A binder that docks along a β-strand has two chemical problems to solve: it must pair with the strand's backbone hydrogen-bonding groups, and it must cover the greasy side chains around them. The site on this adhesin from Pseudomonadota poses both, with a helix alongside. All structures and outcomes here are computed, not measured, with changes in binding judged by a model from predicted interfaces.

Target sequence: MQQNANKISSLDQKLKRGLATQAALNGLFQPYNVGKMNLSVAVGGYESQSALAIGSGYRFNDKLAVKMGVAFSVNGGGTAYNVGANYEF

Starting minibinder, 88 residues: DEIVLSFEKDSEEETIAELREKAGDDVDDIMDEIEKFILDPEDARMVRNLFDETIEAFLEAGGEIVRVEKTIDEDERTLSVNVYLESN

Predicted complex (target, then binder):
């Protein structure tokens, strides 16, 4: 019984940290200028969990940009990463 | 300037090769859909190469894809793809 409660609590915190890191990654900016590389930072949170993200992107042309980022839970634990692309058609 | 994770939460005991194949298939399906929106074939190829190389490198390092997100905004004429990855 107590083992299951501890396991559920641990999973709950892991999920909240995951949500916080994704929130931080979603706060990162893509570059606006063609041929420019940017650097951005963001903070994200979910309930009692917080995360810090840093990332960089590049815009290839007026339609296509990519970005990549890493986020760390402030409370320790996992690291999350993102690779993304944005296309304007 | 570092980049790449993958994780798909899985309750089974799968080999790393099976996890890589499953994650790669999901990404390939999304890339196939995205190519319908990207009019410039060089742009489409750049996006696919970036995702394939980045994800493969992370999977070889022991990471896992945990989320793949495609967002299409018809009103703003934008398509975004985000792959989220985790490592312990």
């Amino acid at each position: 019984m107590q083992q299951n409660a501890n396991k559920i609590s641990s999973l709950d915190q892991k999920l909240k940290r995951g949500l916080a890191t994704q929130a931080a990654l979603n706060g990162l900016f893509q570059p606006y200028n063609v041929g420019k590389m940017n650097l951005s930072v963001a903070v994200g949170g979910y309930e009692s969990q917080s995360a810090l993200a840093i990332g960089s992107g590049y815009r290839f042309n007026d339609k296509l940009a990519v970005k990549m980022g890493v986020a760390f839970s402030v409370n320790g634990g996992g690291t999350a990463y993102n690779v993304g692309a944005n296309y304007e058609f | 300037d570092e980049i790449v994770l993958s994780f798909e939460k899985d309750s089974e005991e799968e080999t790393i090769a099976e996890l890589r194949e499953k994650a790669g298939d999901d990404v390939d399906d999304i890339m196939d859909e995205i190519e319908k929106f990207i009019l410039d074939p060089e742009d489409a190829r750049m996006v696919r190469n970036l995702f394939d190389e980045t994800i493969e490198a992370f999977l070889e390092a022991g990471g896992e894809i945990v989320r793949v997100e495609k967002t299409i905004d018809e009103d703003e004429r934008t398509l975004s793809v985000n792959v989220y990855l985790e490592s312990n």

At the outset, the binder's second strand, from Arg77 to Ser87, runs antiparallel to target residues Thr79 to Phe89. Its second helix covers a hydrophobic patch that includes target Phe60, Leu64, Val66 and Val83. This design is the first running best.

## Design 1: E2I

What does E2I do near the binder's N-terminus? It scores far below the running best. Binder Glu2 lies in a loop with no lasting hold on the target, yet the variant cannot be placed reliably. The contacts do not explain the drop.

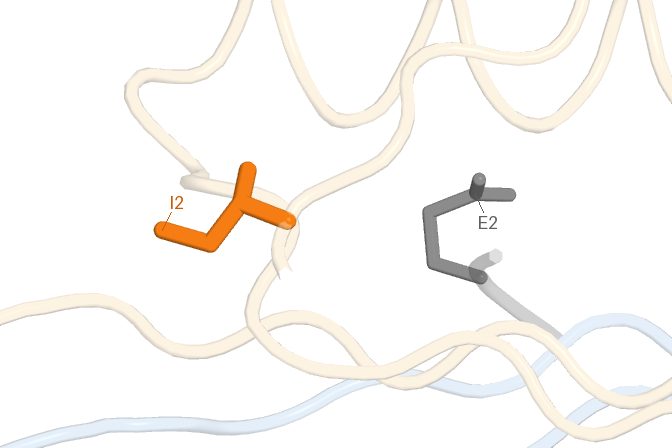
E2I laid onto the earlier pose, with the old side chain gray and the new one orange; target residues, blue in close-ups, are too distant to appear. These views use one predicted model apiece and draw its polar contacts as dashes; the discussion ignores those that don't recur across predictions.

## Design 2: L5M

Does L5M, in the same loop, alter predicted binding? The score is essentially unchanged. Neither leucine nor the more flexible methionine engages the target steadily, and the starting design remains the running best.

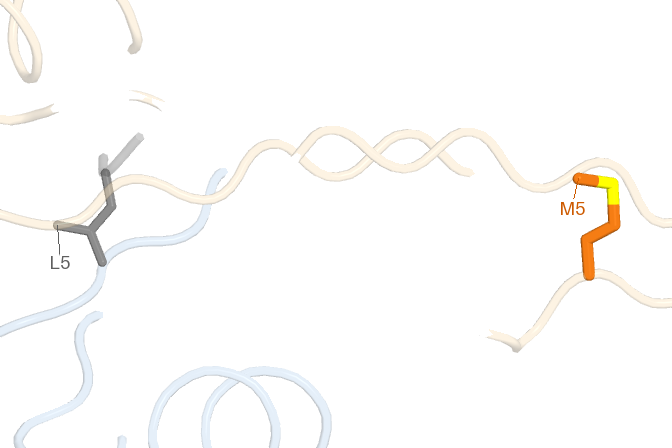
L5M, with the old binder laid onto the new pose and no target residue near enough to draw.

## Design 3: Y84N

How does Y84N fare on the binder's second strand? The modelled interface deteriorates sharply. Binder Tyr84 rests against target Leu25 and Asn82 and hydrogen-bonds to target Asn26, bridging helix and strand. With asparagine, no dependable binding mode emerges. The amide can form hydrogen bonds, but probably lacks the reach and surface of the ring.

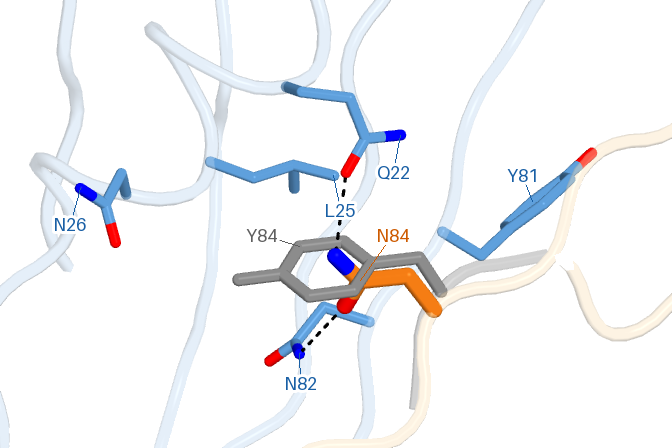
Y84N with target Gln22, Leu25, Asn26, Tyr81 and Asn82.

## Design 4: E86D

What happens when E86D shortens an acidic side chain further along that strand? The replacement is predicted to weaken binding greatly. Binder Glu86 lies against target Ala80, whereas the aspartate variant has no trustworthy placement. Since the charge is preserved, the missing methylene may matter for packing, or aspartate may be less comfortable in a strand.

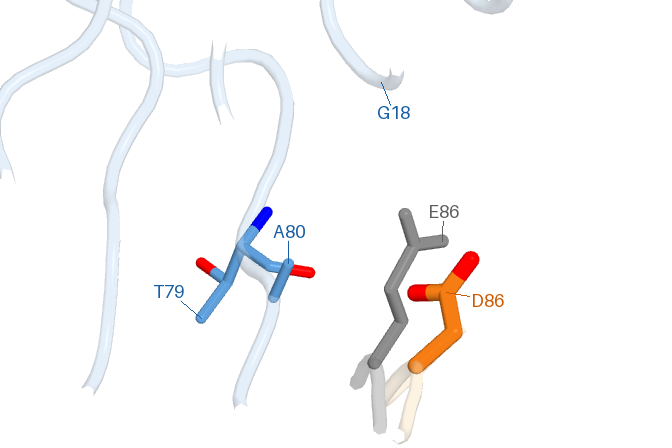
E86D with target Gly18, Thr79 and Ala80.

## Design 5: F37Y

What comes of adding a hydroxyl in the binder's first helix with F37Y? This design scores above the running best and takes its place. Both rings lie against target Phe89, so the contacts offer no clear reason. The hydroxyl may suit a partly exposed position while preserving the aromatic packing.

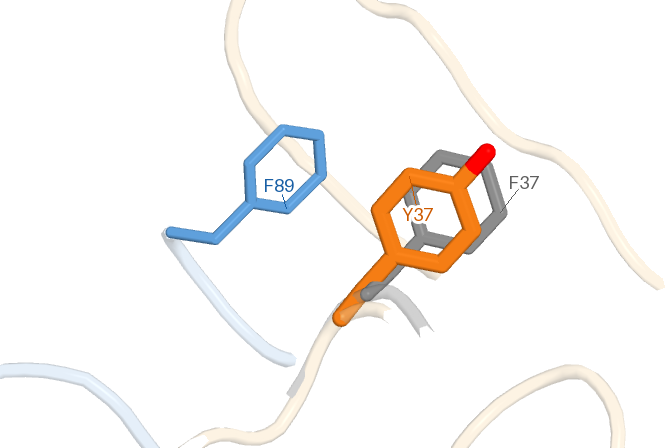
F37Y beside target Phe89.

## Design 6: V47S

With binder Tyr37 carried forward, how does V47S behave in the second helix? It scores far below the running best. Binder Val47 nestles against target Leu64 and Ala85, and the serine variant finds no convincing position. A small polar group would probably cover this patch poorly and be costly to take out of water.

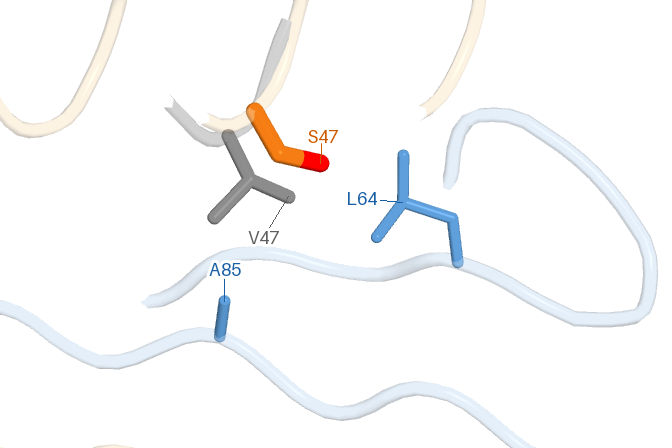
V47S with target Leu64 and Ala85.

## Design 7: L50I and F58L

What do L50I and F58L do together in that helix? The modelled interface improves, and both join the running best. Binder Leu50 touches target Val66 and Val83, while Ile50 touches target Phe60 and Val66. Binder Leu58 meets target Tyr81, as the phenylalanine does.

Elsewhere, binder Thr54 reaches target Met68, binder Ile55 reaches target Val83, and binder Ser87 hydrogen-bonds to target Tyr81, although binder Tyr37 leaves target Phe89. The helix seems to settle differently on the patch, but neither replacement can be credited alone.

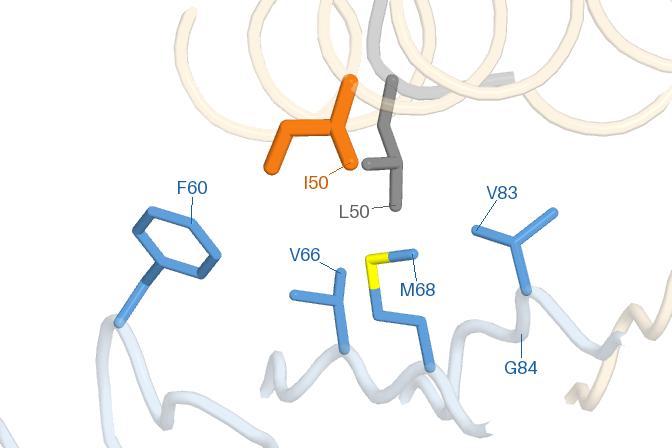
L50I with target Phe60, Val66, Met68, Val83 and Gly84.

## Design 8: D10E

Does lengthening an acidic side chain with D10E matter? The design scores about level with the running best and is not kept. This position in the binder's first helix retains its charge, and neither residue makes a persistent target contact.

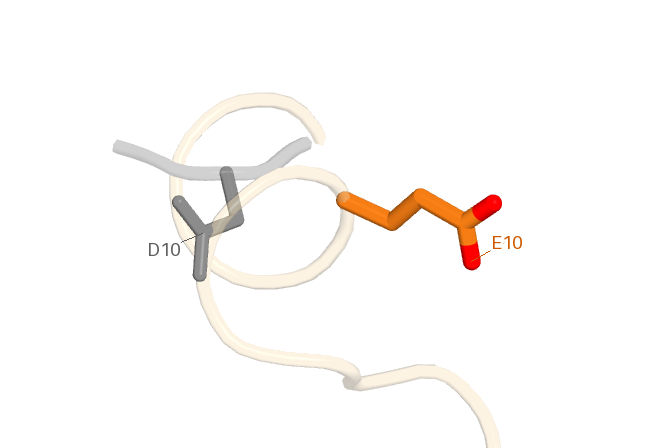
D10E, with the old binder laid onto the new pose and no target residue within drawing range.

## Design 9: D43F and L79W

How does the site respond to two added aromatics, D43F and L79W? The pair is predicted to weaken binding severely. In the second helix, binder Asp43 hydrogen-bonds to target Asn61 and touches target Leu64. In the second strand, binder Leu79 pairs its backbone with target Tyr87 and leans on target Phe89.

The variant's placement is uncertain. Phenylalanine cannot supply the aspartate's side-chain hydrogen bond, and tryptophan may crowd the strand, so either or both could be responsible.

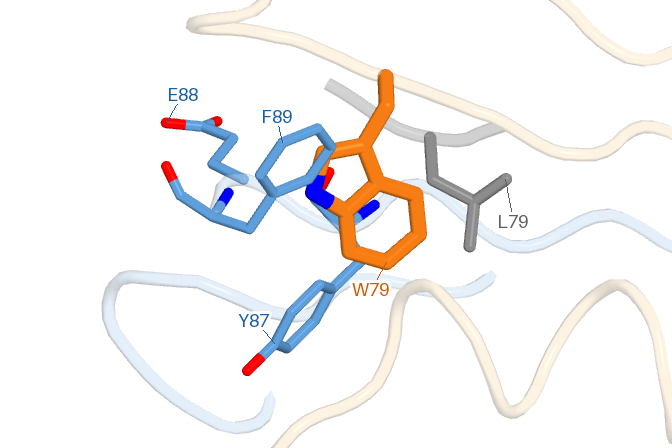
L79W laid onto the earlier pose, with target Tyr87, Glu88 and Phe89.

## Design 10: F51Y

What does a hydroxyl do in the binder's second helix, through F51Y? The design scores below the running best. Binder Phe51 lies across target Val83, Gly84 and Ala85, where glycine leaves room for a ring. Tyrosine keeps those contacts and adds hydrogen bonds to the backbone of target Val83 and Ala85, while binder Tyr37 regains target Phe89. Extra bonds need not be a net gain: stripping water from the hydroxyl may cost more than they repay.

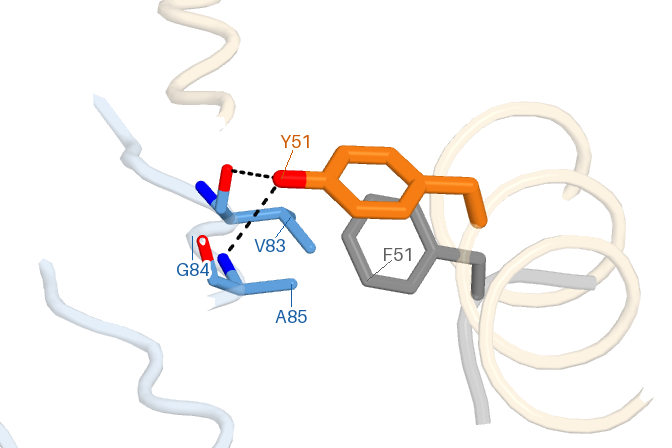
F51Y with target Val83, Gly84 and Ala85.

## Design 11: L79I

Does moving a side-chain branch with L79I make a difference? Predicted binding holds about steady, so leucine stays. Binder Ile79 preserves the backbone pairing with target Tyr87 and the contact with target Phe89. It also packs against that tyrosine, and binder Tyr37 returns to target Phe89, without evident benefit.

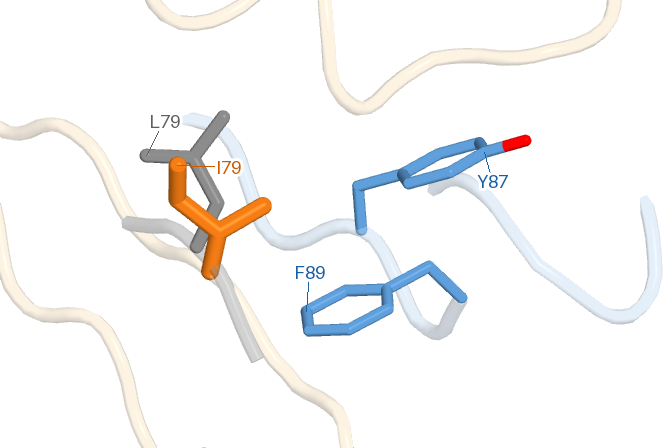
L79I with target Tyr87 and Phe89.

## Design 12: T78W

What follows when T78W puts a large ring at the neighbouring strand position? The replacement is predicted to strengthen binding, and this design becomes the running best. Binder Thr78 only grazes target residues Asn86 to Phe89, whereas Trp78 lies against target Glu88. The broad indole plausibly covers the glutamate's methylene groups.

Nearby shifts may contribute too. Binder Tyr37 recovers target Phe89 and binder Leu79 packs against target Tyr87, while binder Ser80 loses its hydrogen bond to target Asn86.

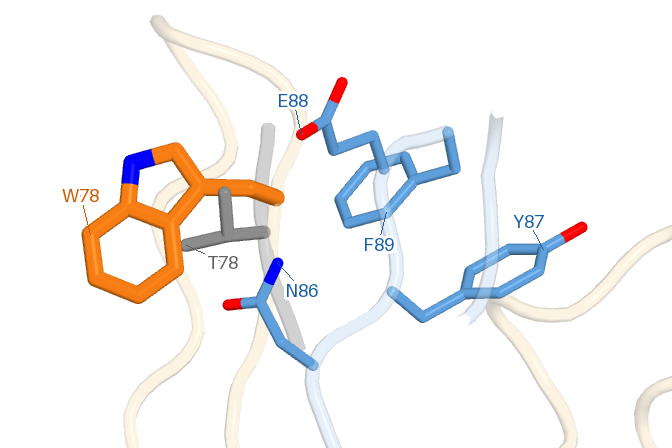
T78W with target Asn86, Tyr87, Glu88 and Phe89.

## Design 13: I38A

What is the effect of trimming the loop after the binder's first helix with I38A? The modelled interface deteriorates. Both isoleucine and alanine touch target Tyr87, but a lone methyl group presumably covers less of its ring. Binder Ile38 is retained.

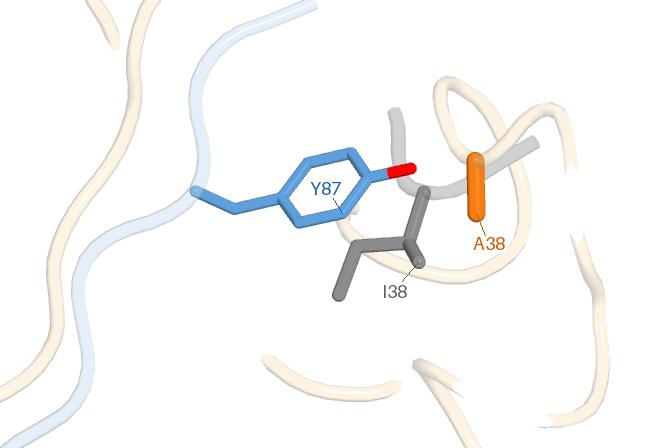
I38A beside target Tyr87.

## Design 14: E74W and R77Y

How do E74W and R77Y fare where a loop enters the binder's second strand? Together they score below the running best. Binder Trp74 packs against target Phe89, which the glutamate only brushes. Binder Tyr77 keeps the arginine's packing and backbone pairing with that same residue, but lacks its additional hydrogen bond to the backbone there.

Binder Tyr37 also loses target Phe89, while binder Val47 gains target Ala85 and binder Ser80 bonds to target Asn86. The missing hydrogen bond or competition among rings could explain the result, but the replacements are not tested separately.

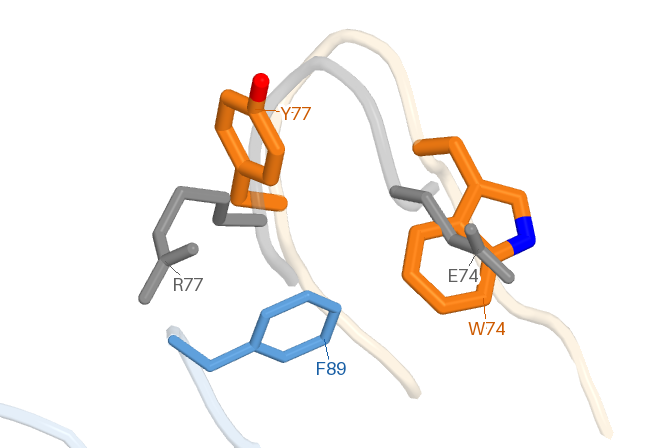
R77Y and E74W around target Phe89.

## Design 15: L79P

What happens when L79P places proline in the pairing strand? Predicted binding weakens drastically. Binder Leu79 pairs with the backbone of target Tyr87 and packs against target Tyr87 and Phe89; the variant has no reliable docking position. Proline lacks an amide hydrogen and restricts the backbone, so it probably disrupts the pairing that isoleucine preserves.

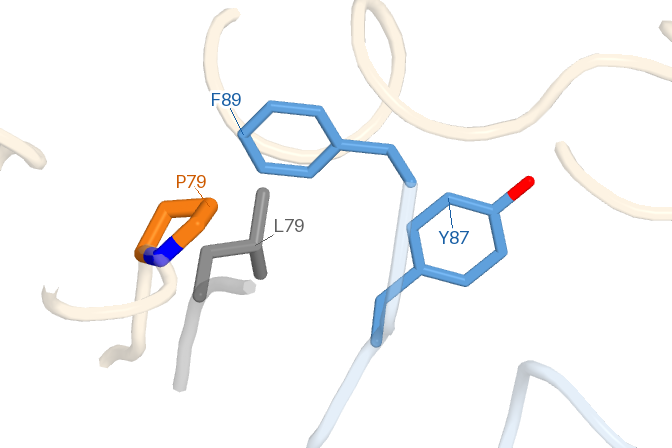
L79P laid onto the earlier pose, with target Tyr87 and Phe89.

## Design 16: I3E and Y84R

What do two new charges, I3E and Y84R, bring? The design scores far below the running best. Binder Ile3, in the N-terminal loop, has no stable target contact. Binder Tyr84 by now packs against target Gln22, Leu25 and Asn82 and still bonds to target Asn26. The variant cannot be positioned with confidence. Losing the ring is the likelier cause, given Y84N, though I3E may contribute.

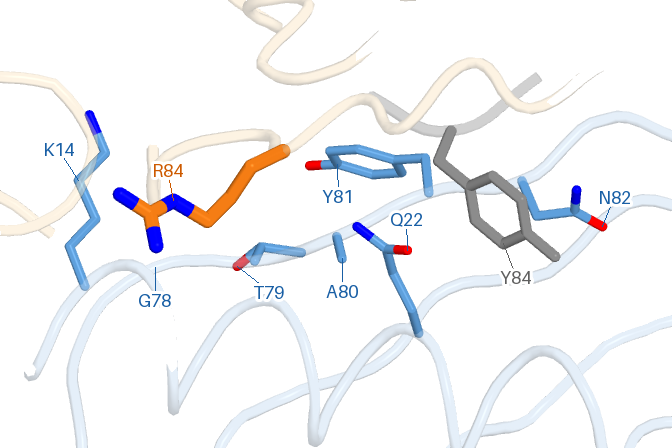
Y84R laid onto the earlier pose, with target residues including Lys14, Gln22, Tyr81 and Asn82.

## Design 17: Y84A

How does a small nonpolar residue serve at that strand position, in Y84A? The modelled interface deteriorates greatly. Alanine offers neither the ring that covers target Leu25 nor the hydroxyl to bond with target Asn26, and no credible complex emerges. Taken with the other variants here, this suggests that the site favors tyrosine's combination of flat surface and polar tip.

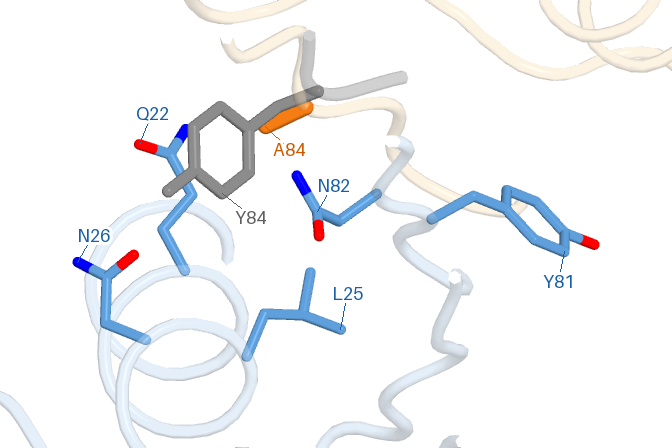
Y84A laid onto the earlier pose, with target Gln22, Leu25, Asn26, Tyr81 and Asn82.

## What the predictions favor

The best overall is design 12, carrying F37Y, L50I, F58L and T78W. It scores far above the start, and its interface is predicted with confidence.

Final sequence: DEIVLSFEKDSEEETIAELREKAGDDVDDIMDEIEKYILDPEDARMVRNIFDETIEALLEAGGEIVRVEKTIDEDERWLSVNVYLESN

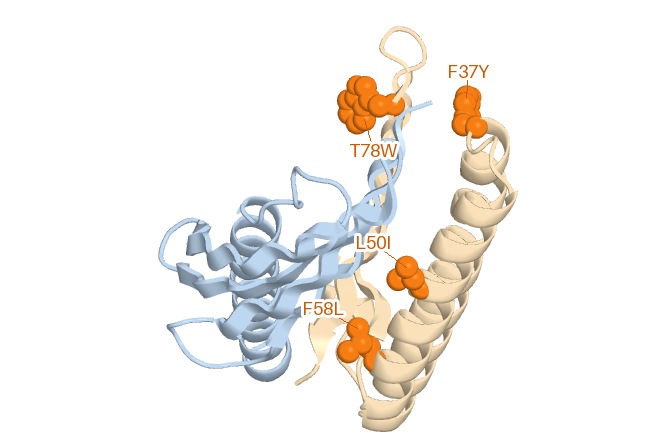
The final complex, with the target pale blue, the binder pale orange and the side chains that differ from the start as orange spheres.

The predictions favor an unbroken binder strand whose positions 77, 79, 81, 83, 85 and 87 pair with the target's backbone. Along it, they favor binder Tyr84 against the target's helix, binder Glu86 beside target Ala80 and binder Trp78 over target Glu88. Leucine and isoleucine serve about equally at binder position 79.

Over the hydrophobic patch, the preferred binder side chains are nonpolar: Val47, Phe51 and the jointly tested Ile50 and Leu58. At the far end of the target's strand, binder Tyr37 and Ile38 supply an aromatic ring and a full aliphatic side chain for target Phe89 and Tyr87, respectively.

In the binder, the predictions disfavor proline at position 79, shorter side chains at 38, 84 or 86, and hydroxyl-bearing replacements at 47 or 51. They also disfavor the aromatic pairs that remove the hydrogen-bonding Asp43 or Arg77. A hydroxyl helps at binder position 37 and hurts at 51, so what the model appears to reward is the fit of each group to its surroundings, more than added contact in itself.